# Side-chain swaps in a minibinder against DinB

The site on damage-inducible protein DinB from Chloroflexota poses a problem of mixed chemistry. An aromatic loop lies near histidines and charges of both signs, so a binder must cover greasy rings while leaving polar groups with partners. Here a 68-residue minibinder was varied against that surface. All structures and binding effects were computed, and they may be mistaken.

Target sequence: MGDWRARHNLSISQSHFTEKERGMTQNAILRMFEYNEWAWQRVFPSLAALSDEEYFAERPFFWHSIHGLAVHSYGADWIWLQRCRGVSPSALPAQESVTDLADLRRQWDPVRAELREYVATLTDEQLASDIIYRDTAGKPYAFNLGDLLRHVTNHATEHRSQMTPTLFQLGHPTEQLDYLYFARRPA

Starting binder: MRELNEYEEAMARRIARLLEEGRDDEVDMLFDDFYGGPAPEEFLEMLRQGPDGPEDREAFRAYERRRR

Predicted structure:
């Protein structure tokens, strides 16, 4: 692999550096989505280690099981992607439309990738503007786009925090999920 | 139909408190966030009966009328 600095030394044109440079707000939000993916990749092995009985067991969650909570987490990412793109669905994906963890990953992994790609296209000006959507009951809302995107990753952190104590109790602890572990430099 | 669990009951109590405080918009957002569509009839019925008594019952029924 060539030296990163050597490649940028070839960027005599400002367009090369401008293409790689992002607005300050856009960079911060994109990094939150990168963290979000890194964190899910640390949770998924623990989910995969569960037996079917453990994965589907009734638990003290609003969504009943680890499966239910994970499917809701997917549905939240999915609906916010739609809303950011100007589509206002009348429902989240049905719980029963996702049969198991493998099926969940097939449907959810592309959604998280599309969200990151969407964020990568935004300027700070767009992030400072409002986005309008209708909720699943048809009620209209307007929110700052940057705040909405911060909500998406923060909401995902809440859901990981809701399931990880159960994963620990079942003997499948995740790797550390704190943001600082994502941000640290390798030894 | 799936029976309600203690966390759905806790959510129903939270909704009741918000409605008593006139915080209808937060309740709208909770339904969108947690159910993302029609809530199960069992959950709506628990709200209509009042999870902690008649005051809760009245608050939710009034909310439903306002949202028709």
């Amino acid at each position: 692999m060539g030296d990163w600095r050597a490649r940028h030394n070839l960027s005599i044109s400002q367009s090369h550096f401008t293409e790689k440079e992002r607005g300050m707000t856009q960079n911060a939000i994109l990094r939150m989505f990168e963290y979000n993916e890194w964190a899910w990749q640390r949770v998924f092995p623990s989910l995969a280690a569960l037996s079917d009985e453990e994965y589907f067991a009734e638990r003290p969650f609003f969504w009943h099981s680890i499966h239910g909570l994970a499917v809701h987490s997917y549905g939240a990412d999915w609906i916010w992607l739609q809303r950011c793109r100007g589509v206002s669905p009348s429902a989240l994906p049905a719980q029963e439309s996702v049969t198991d963890l493998a099926d969940l990953r097939r449907q959810w992994d592309p959604v998280r990738a599309e969200l990151r790609e969407y964020v990568a296209t935004l300027t700070d000006e767009q992030l400072a503007s409002d986005i309008i959507y209708r909720d699943t009951a048809g009620k209209p809302y307007a929110f700052n786009l940057g705040d909405l995107l911060r909500h998406v990753t923060n909401h995902a952190t809440e859901h990981r925090s809701q399931m990880t104590p159960t994963l620990f109790q079942l003997g499948h602890p995740t790797e550390q999920l704190d943001y600082l572990y994502f941000a640290r430099r390798p030894a | 139909m799936r029976e309600l669990n203690e966390y759905e009951e806790a959510m129903a109590r939270r909704i009741a408190r918000l409605l008593e405080e006139g915080r209808d918009d937060e309740v709208d957002m909770l339904f969108d966030d947690f159910y993302g569509g029609p809530a199960p009839e069992e959950f709506l019925e628990m709200l209509r009966q009042g999870p902690d008594g008649p005051e809760d019952r009245e608050a939710f029924r009034a909310y439903e009328r306002r949202r028709r």

Each trial made one or two swaps in the best binder so far, called the reference.

## The binder's N-terminus and helix 1

Trial 1 combined N5Y and E8F, and the variant was predicted to bind worse. N5 had hydrogen-bonded to target E58, H64 and the F61 backbone, whereas Y5 found no steady partner. F8 still lay against target F62 and H64 but could not keep the glutamate's hydrogen bond to H64. New packing by binder L4 and F43 apparently did not make up for the lost polar contacts.

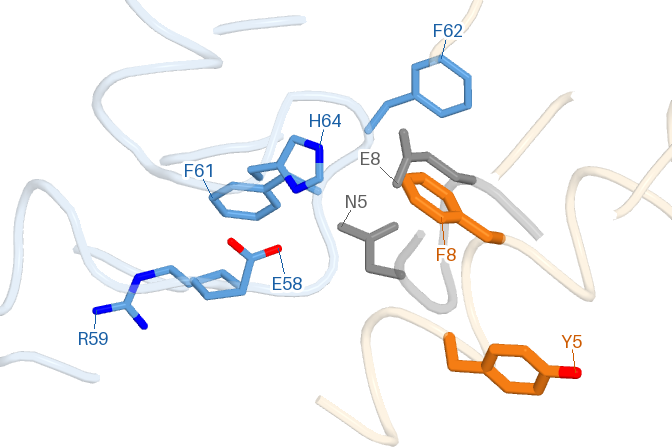
N5Y and E8F near target E58, F61, F62 and H64, with old side chains gray, new ones orange and target residues blue. The close-ups each come from a single predicted structure, whose polar contacts are dashed; some don't hold up in repeat predictions, and the text doesn't count them.

Trial 2 evaluated E8Q, which gave a binder predicted to be about as tight as the reference. Glutamine kept the packing on target F62 and the hydrogen bond to H64, and added one to the F62 backbone, while binder N5 lost touch with H64. The charge at position 8 appeared dispensable, but the reference was unchanged.

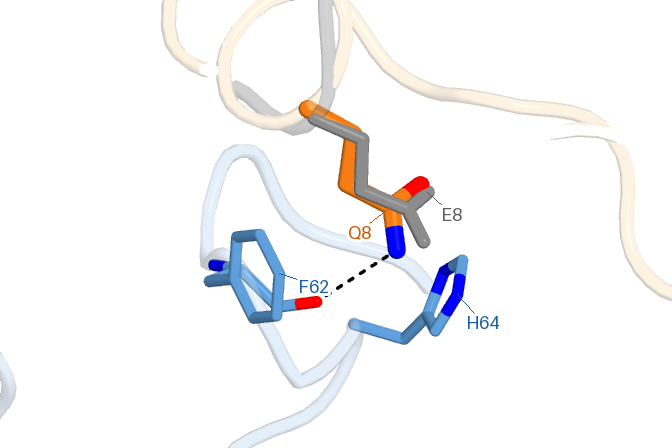
E8Q beside target F62 and H64.

## Helix 2 and the loop after it

For G37D, in trial 3, the prediction was poorer binding. Aspartate preserved the backbone hydrogen bond to target T136 and added packing on T136 and A137, while binder N5 lost its bond to H64. The local contacts did not explain the decline, although the loop may need glycine's flexibility.

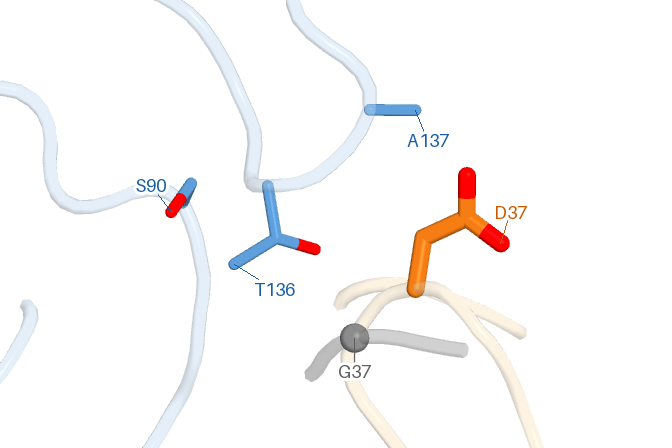
G37D near target T136 and A137.

With E3S and D33H in trial 4, the modelled complex was less stable. Position 3 only grazed target H64 in either form, and H33 kept the backbone hydrogen bond to target H72. Binder N5 again lost its bond to H64, but neither swap could be singled out as the cause.

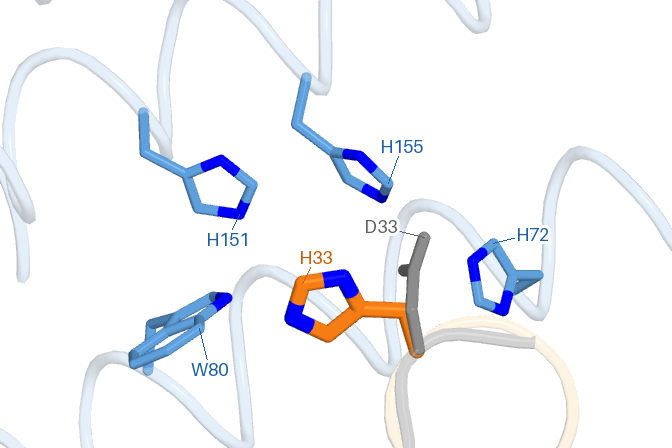
D33H near target H72 and H155.

The binder bearing G36S, in trial 5, was predicted to hold the target less well than the reference. G36 had formed a backbone-to-backbone hydrogen bond with target L92, whereas serine merely rested against that residue. Binder D32 also lost a bond to target T136, and N5 its bond to H64. Even a small side chain seemed to disturb this loop.

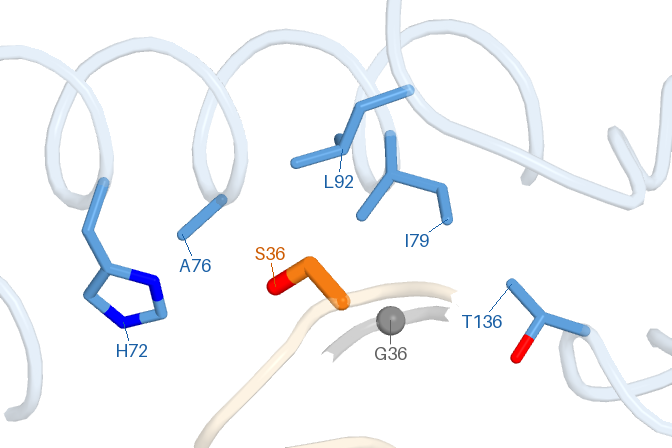
G36S near target L92 and T136.

Trial 6 introduced D32Q and F34H, yielding the weaker binder by prediction. D32, in helix 2, had formed a salt bridge with target R83 and hydrogen bonds with T136. Neutral glutamine exchanged these for hydrogen bonds to R83 and Y133. H34 still packed on target F62 and W63 but lost the backbone bond to W63. Either loss could have mattered.

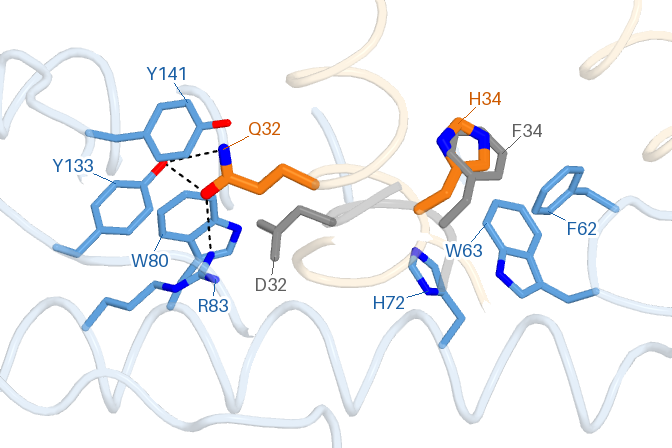
D32Q and F34H among target F62, W63, R83 and Y133.

## The flanks at target H64 and K139

The E8T variant of trial 7 was predicted to bind about equally well and was not kept. Threonine retained the packing on target F62 but no longer reached H64, and binder R2 lost its hydrogen bond to H64 too. The bond from position 8 to that histidine thus seemed expendable.

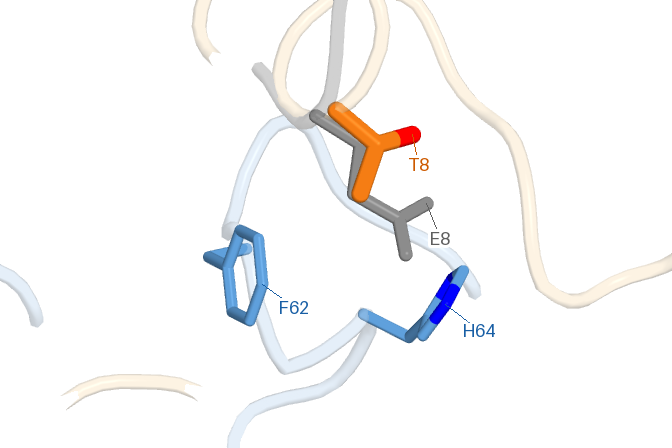
E8T beside target F62 and H64.

Trial 8 tested D28R, and the result was a looser binder in the model. Both side chains packed on target K139, but only aspartate could form a salt bridge with it. Replacing that attraction with neighboring positive charges was the likely cost.

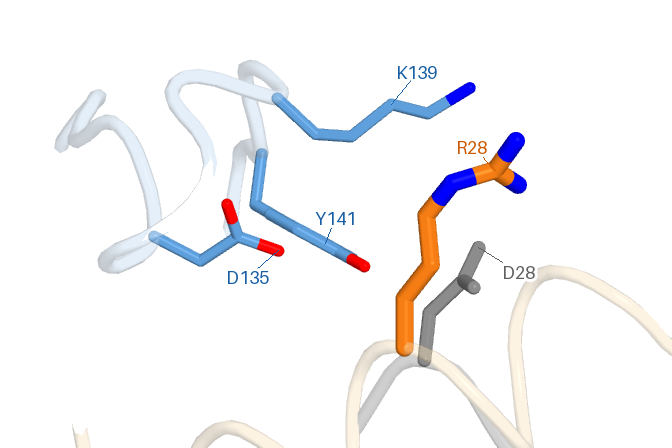
D28R near target D135, K139 and Y141.

R2N, in trial 9, left predicted binding essentially unaffected. The arginine had formed a salt bridge with target E58 and both packed on and hydrogen-bonded to H64, while asparagine made no lasting contact. Contacts from this probably mobile terminus seemed to add little. The starting binder remained the reference.

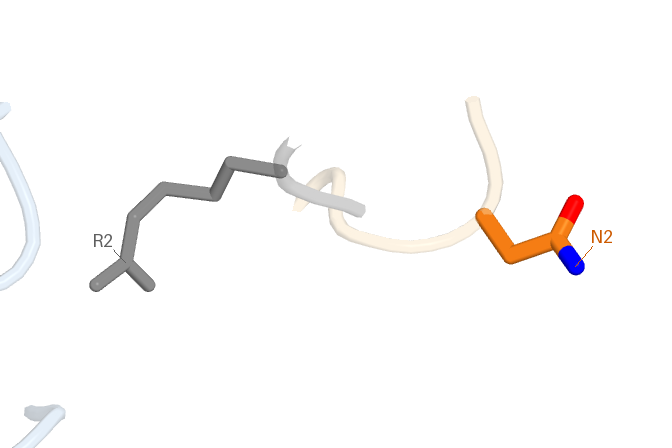
R2N, with the old binder laid onto the new pose and no target residue close enough to be drawn.

## The end of helix 2 and the target's aromatic loop

Once the binder acquired D33E and F34Y in trial 10, the complex was predicted to be more stable. D33 had bonded to target H72 through its backbone. The longer glutamate instead packed on target H155, despite approaching the like charge of E158. Y34 preserved phenylalanine's packing on target F62 and W63 and its backbone bond to W63. The added reach may have helped, but neither swap was tested alone. Both were carried forward in the new reference.

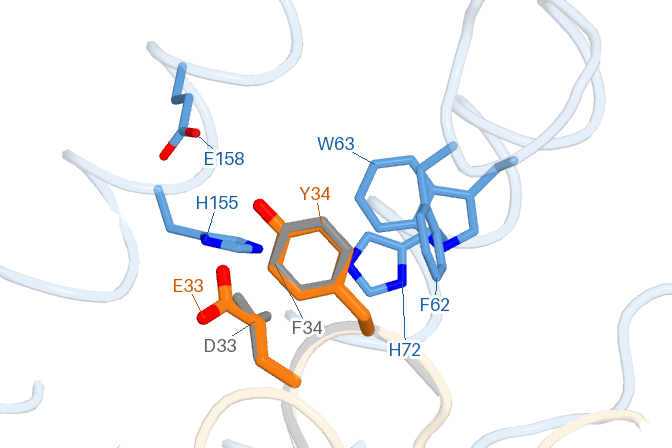
D33E and F34Y among target F62, W63, H72, H155 and E158.

With D32K, in trial 11, the binder was predicted to stick far less well than the reference. No reliable bound arrangement emerged, so the lysine's contacts could not be described. The swap presumably replaced the aspartate's salt bridge to target R83 with repulsion.

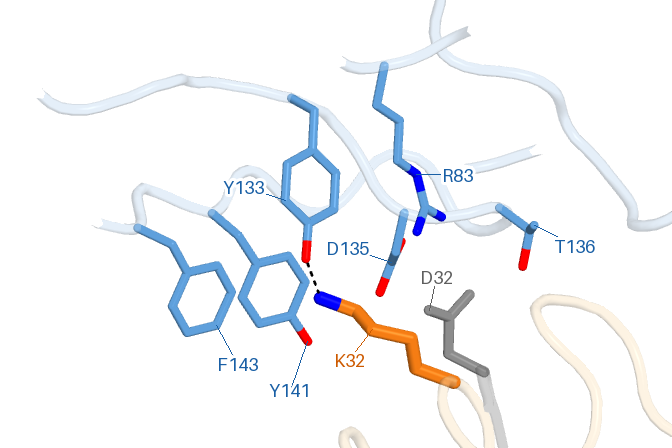
D32K near target R83, D135 and T136.

Trial 12 built Y7L and E33Q into the reference, and the computed binding was weaker. In helix 1, leucine covered target P60, F61 and F62 just as tyrosine had. Q33, however, only brushed target H72 and H155. Nearby, binder D32 traded its hydrogen bonds to target T136 for one to Y133, and M29 shifted from target Y141 to F143. This suggested a disturbance along helix 2, without ruling out a cost from L7.

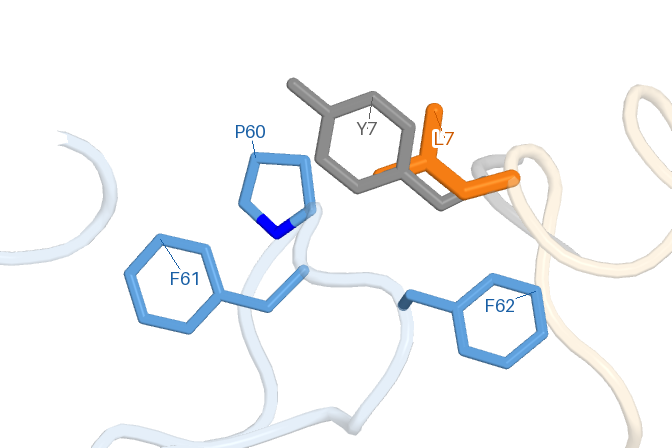
Y7L against target P60, F61 and F62.

The E8I and D32E variant of trial 13 was predicted to bind far worse. I8 kept target F62 and lost H64, much as threonine had. E32 retained the salt bridge to target R83 and the bonds to T136, yet binder R2, N5 and Y7 all lost some packing. The longer acid may have displaced the binder, although the contacts did not account for so large a drop and neither swap was isolated.

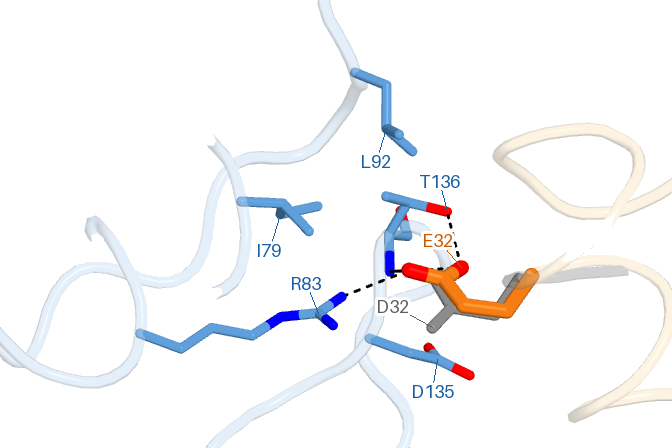
D32E near target R83, D135 and T136.

Trial 14 evaluated G36D, which gave a much looser binder in the model. Aspartate kept the backbone bond to target L92, packed on it and gained a hydrogen bond to H72, but binder G37 lost its bond to target T136. Together with G36S, this suggested that the loop has little room for a side chain here, even one that finds a partner.

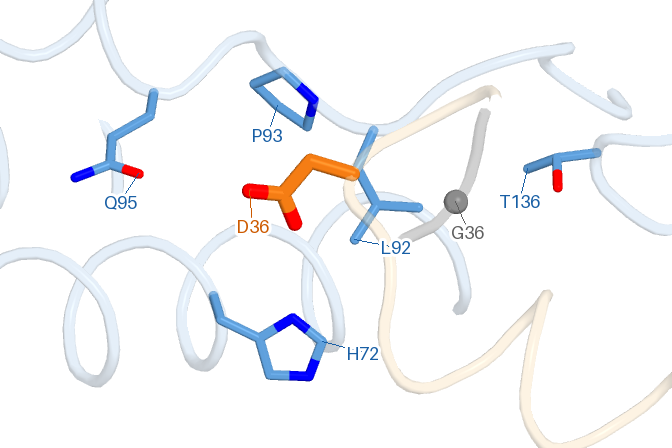
G36D near target H72, L92 and T136.

## The nonpolar contacts of both helices

For Y7F with G36S, in trial 15, the prediction was much poorer binding. F7 packed on the same target residues as tyrosine, P60, F61 and F62. Serine again forfeited the backbone bond to target L92, and binder G37 lost its bond to T136. G36S had been unfavorable alone in the earlier reference and was the likelier cause, although Y7F may have contributed.

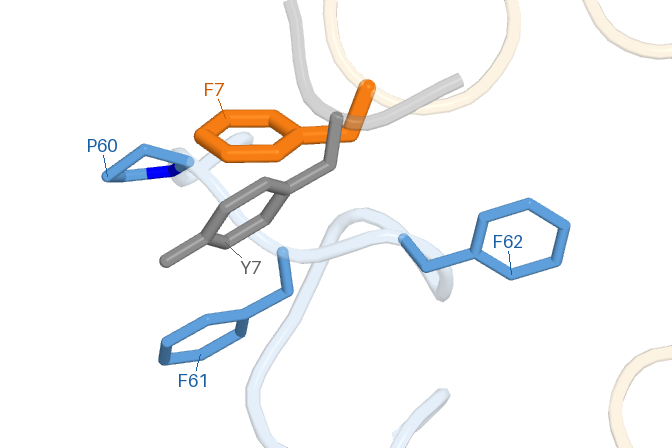
Y7F against target P60, F61 and F62.

With M29A in trial 16, the modelled complex was far less stable. Methionine had reached from helix 2 onto the ring of target Y141, whereas alanine was too short for any steady contact. Binder R2 also lost its packing on target H64. The size of the effect suggested that covering Y141 was an important hydrophobic contribution.

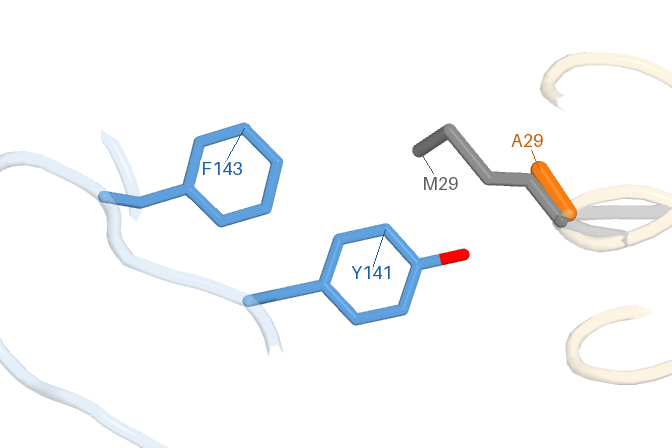
M29A near target Y141 and F143.

The binder bearing Y7M, in trial 17, was predicted to hold the target better than the reference, and the swap was kept. Methionine packed on target P60, F61 and F62, as tyrosine had, so the contacts alone did not explain the gain. Its flexible side chain may have fitted the rings more closely.

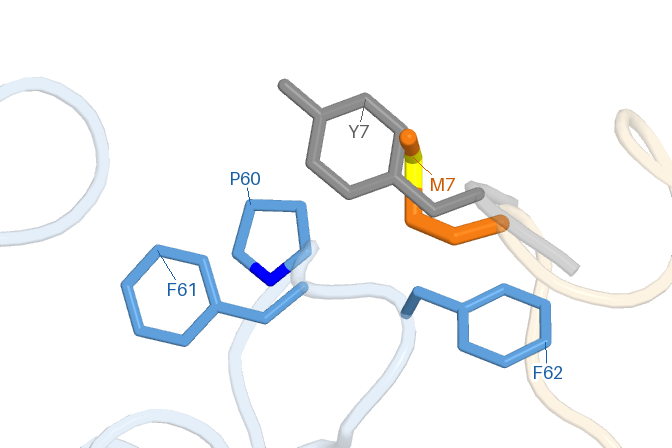
Y7M against target P60, F61 and F62.

## What the target wants from a binder

The best design carried Y7M, D33E and F34Y, and was predicted to bind far better than the starting binder.

Final binder: MRELNEMEEAMARRIARLLEEGRDDEVDMLFDEYYGGPAPEEFLEMLRQGPDGPEDREAFRAYERRRR

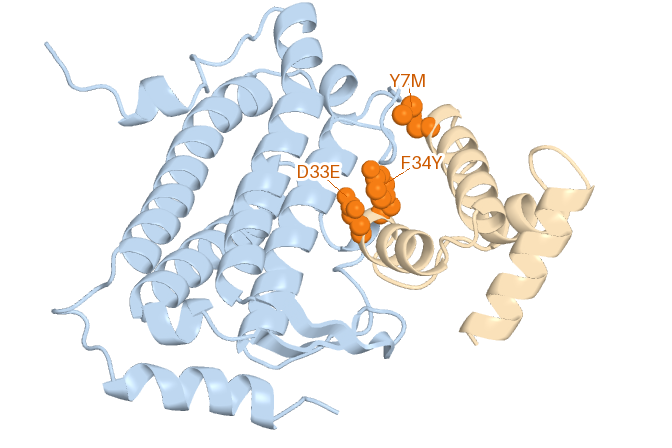
The final complex, with the target pale blue, the binder pale orange and the side chains that differ from the start as orange spheres.

The predictions favored nonpolar cover for the target's aromatic surfaces. Binder M7, M11, Y34 and Y35 covered the loop from target P60 to W63, with methionine preferred to tyrosine at position 7. Position 29 called for a side chain long enough to reach target Y141, as methionine did.

They also favored aspartate at binder position 28, facing target K139, and at 32, facing R83 and T136. E33 against target H155 was favored in combination with Y34. N5 supplied hydrogen bonds to the edge of the aromatic loop, though it was never varied alone. Positions 2 and 8 tolerated the neutral polar replacements tried.

The changes to avoid, according to the predictions, were positive charge at binder position 28 or 32, shortening M29, and adding side chains to G36 or G37, whose backbones bonded to target L92 and T136.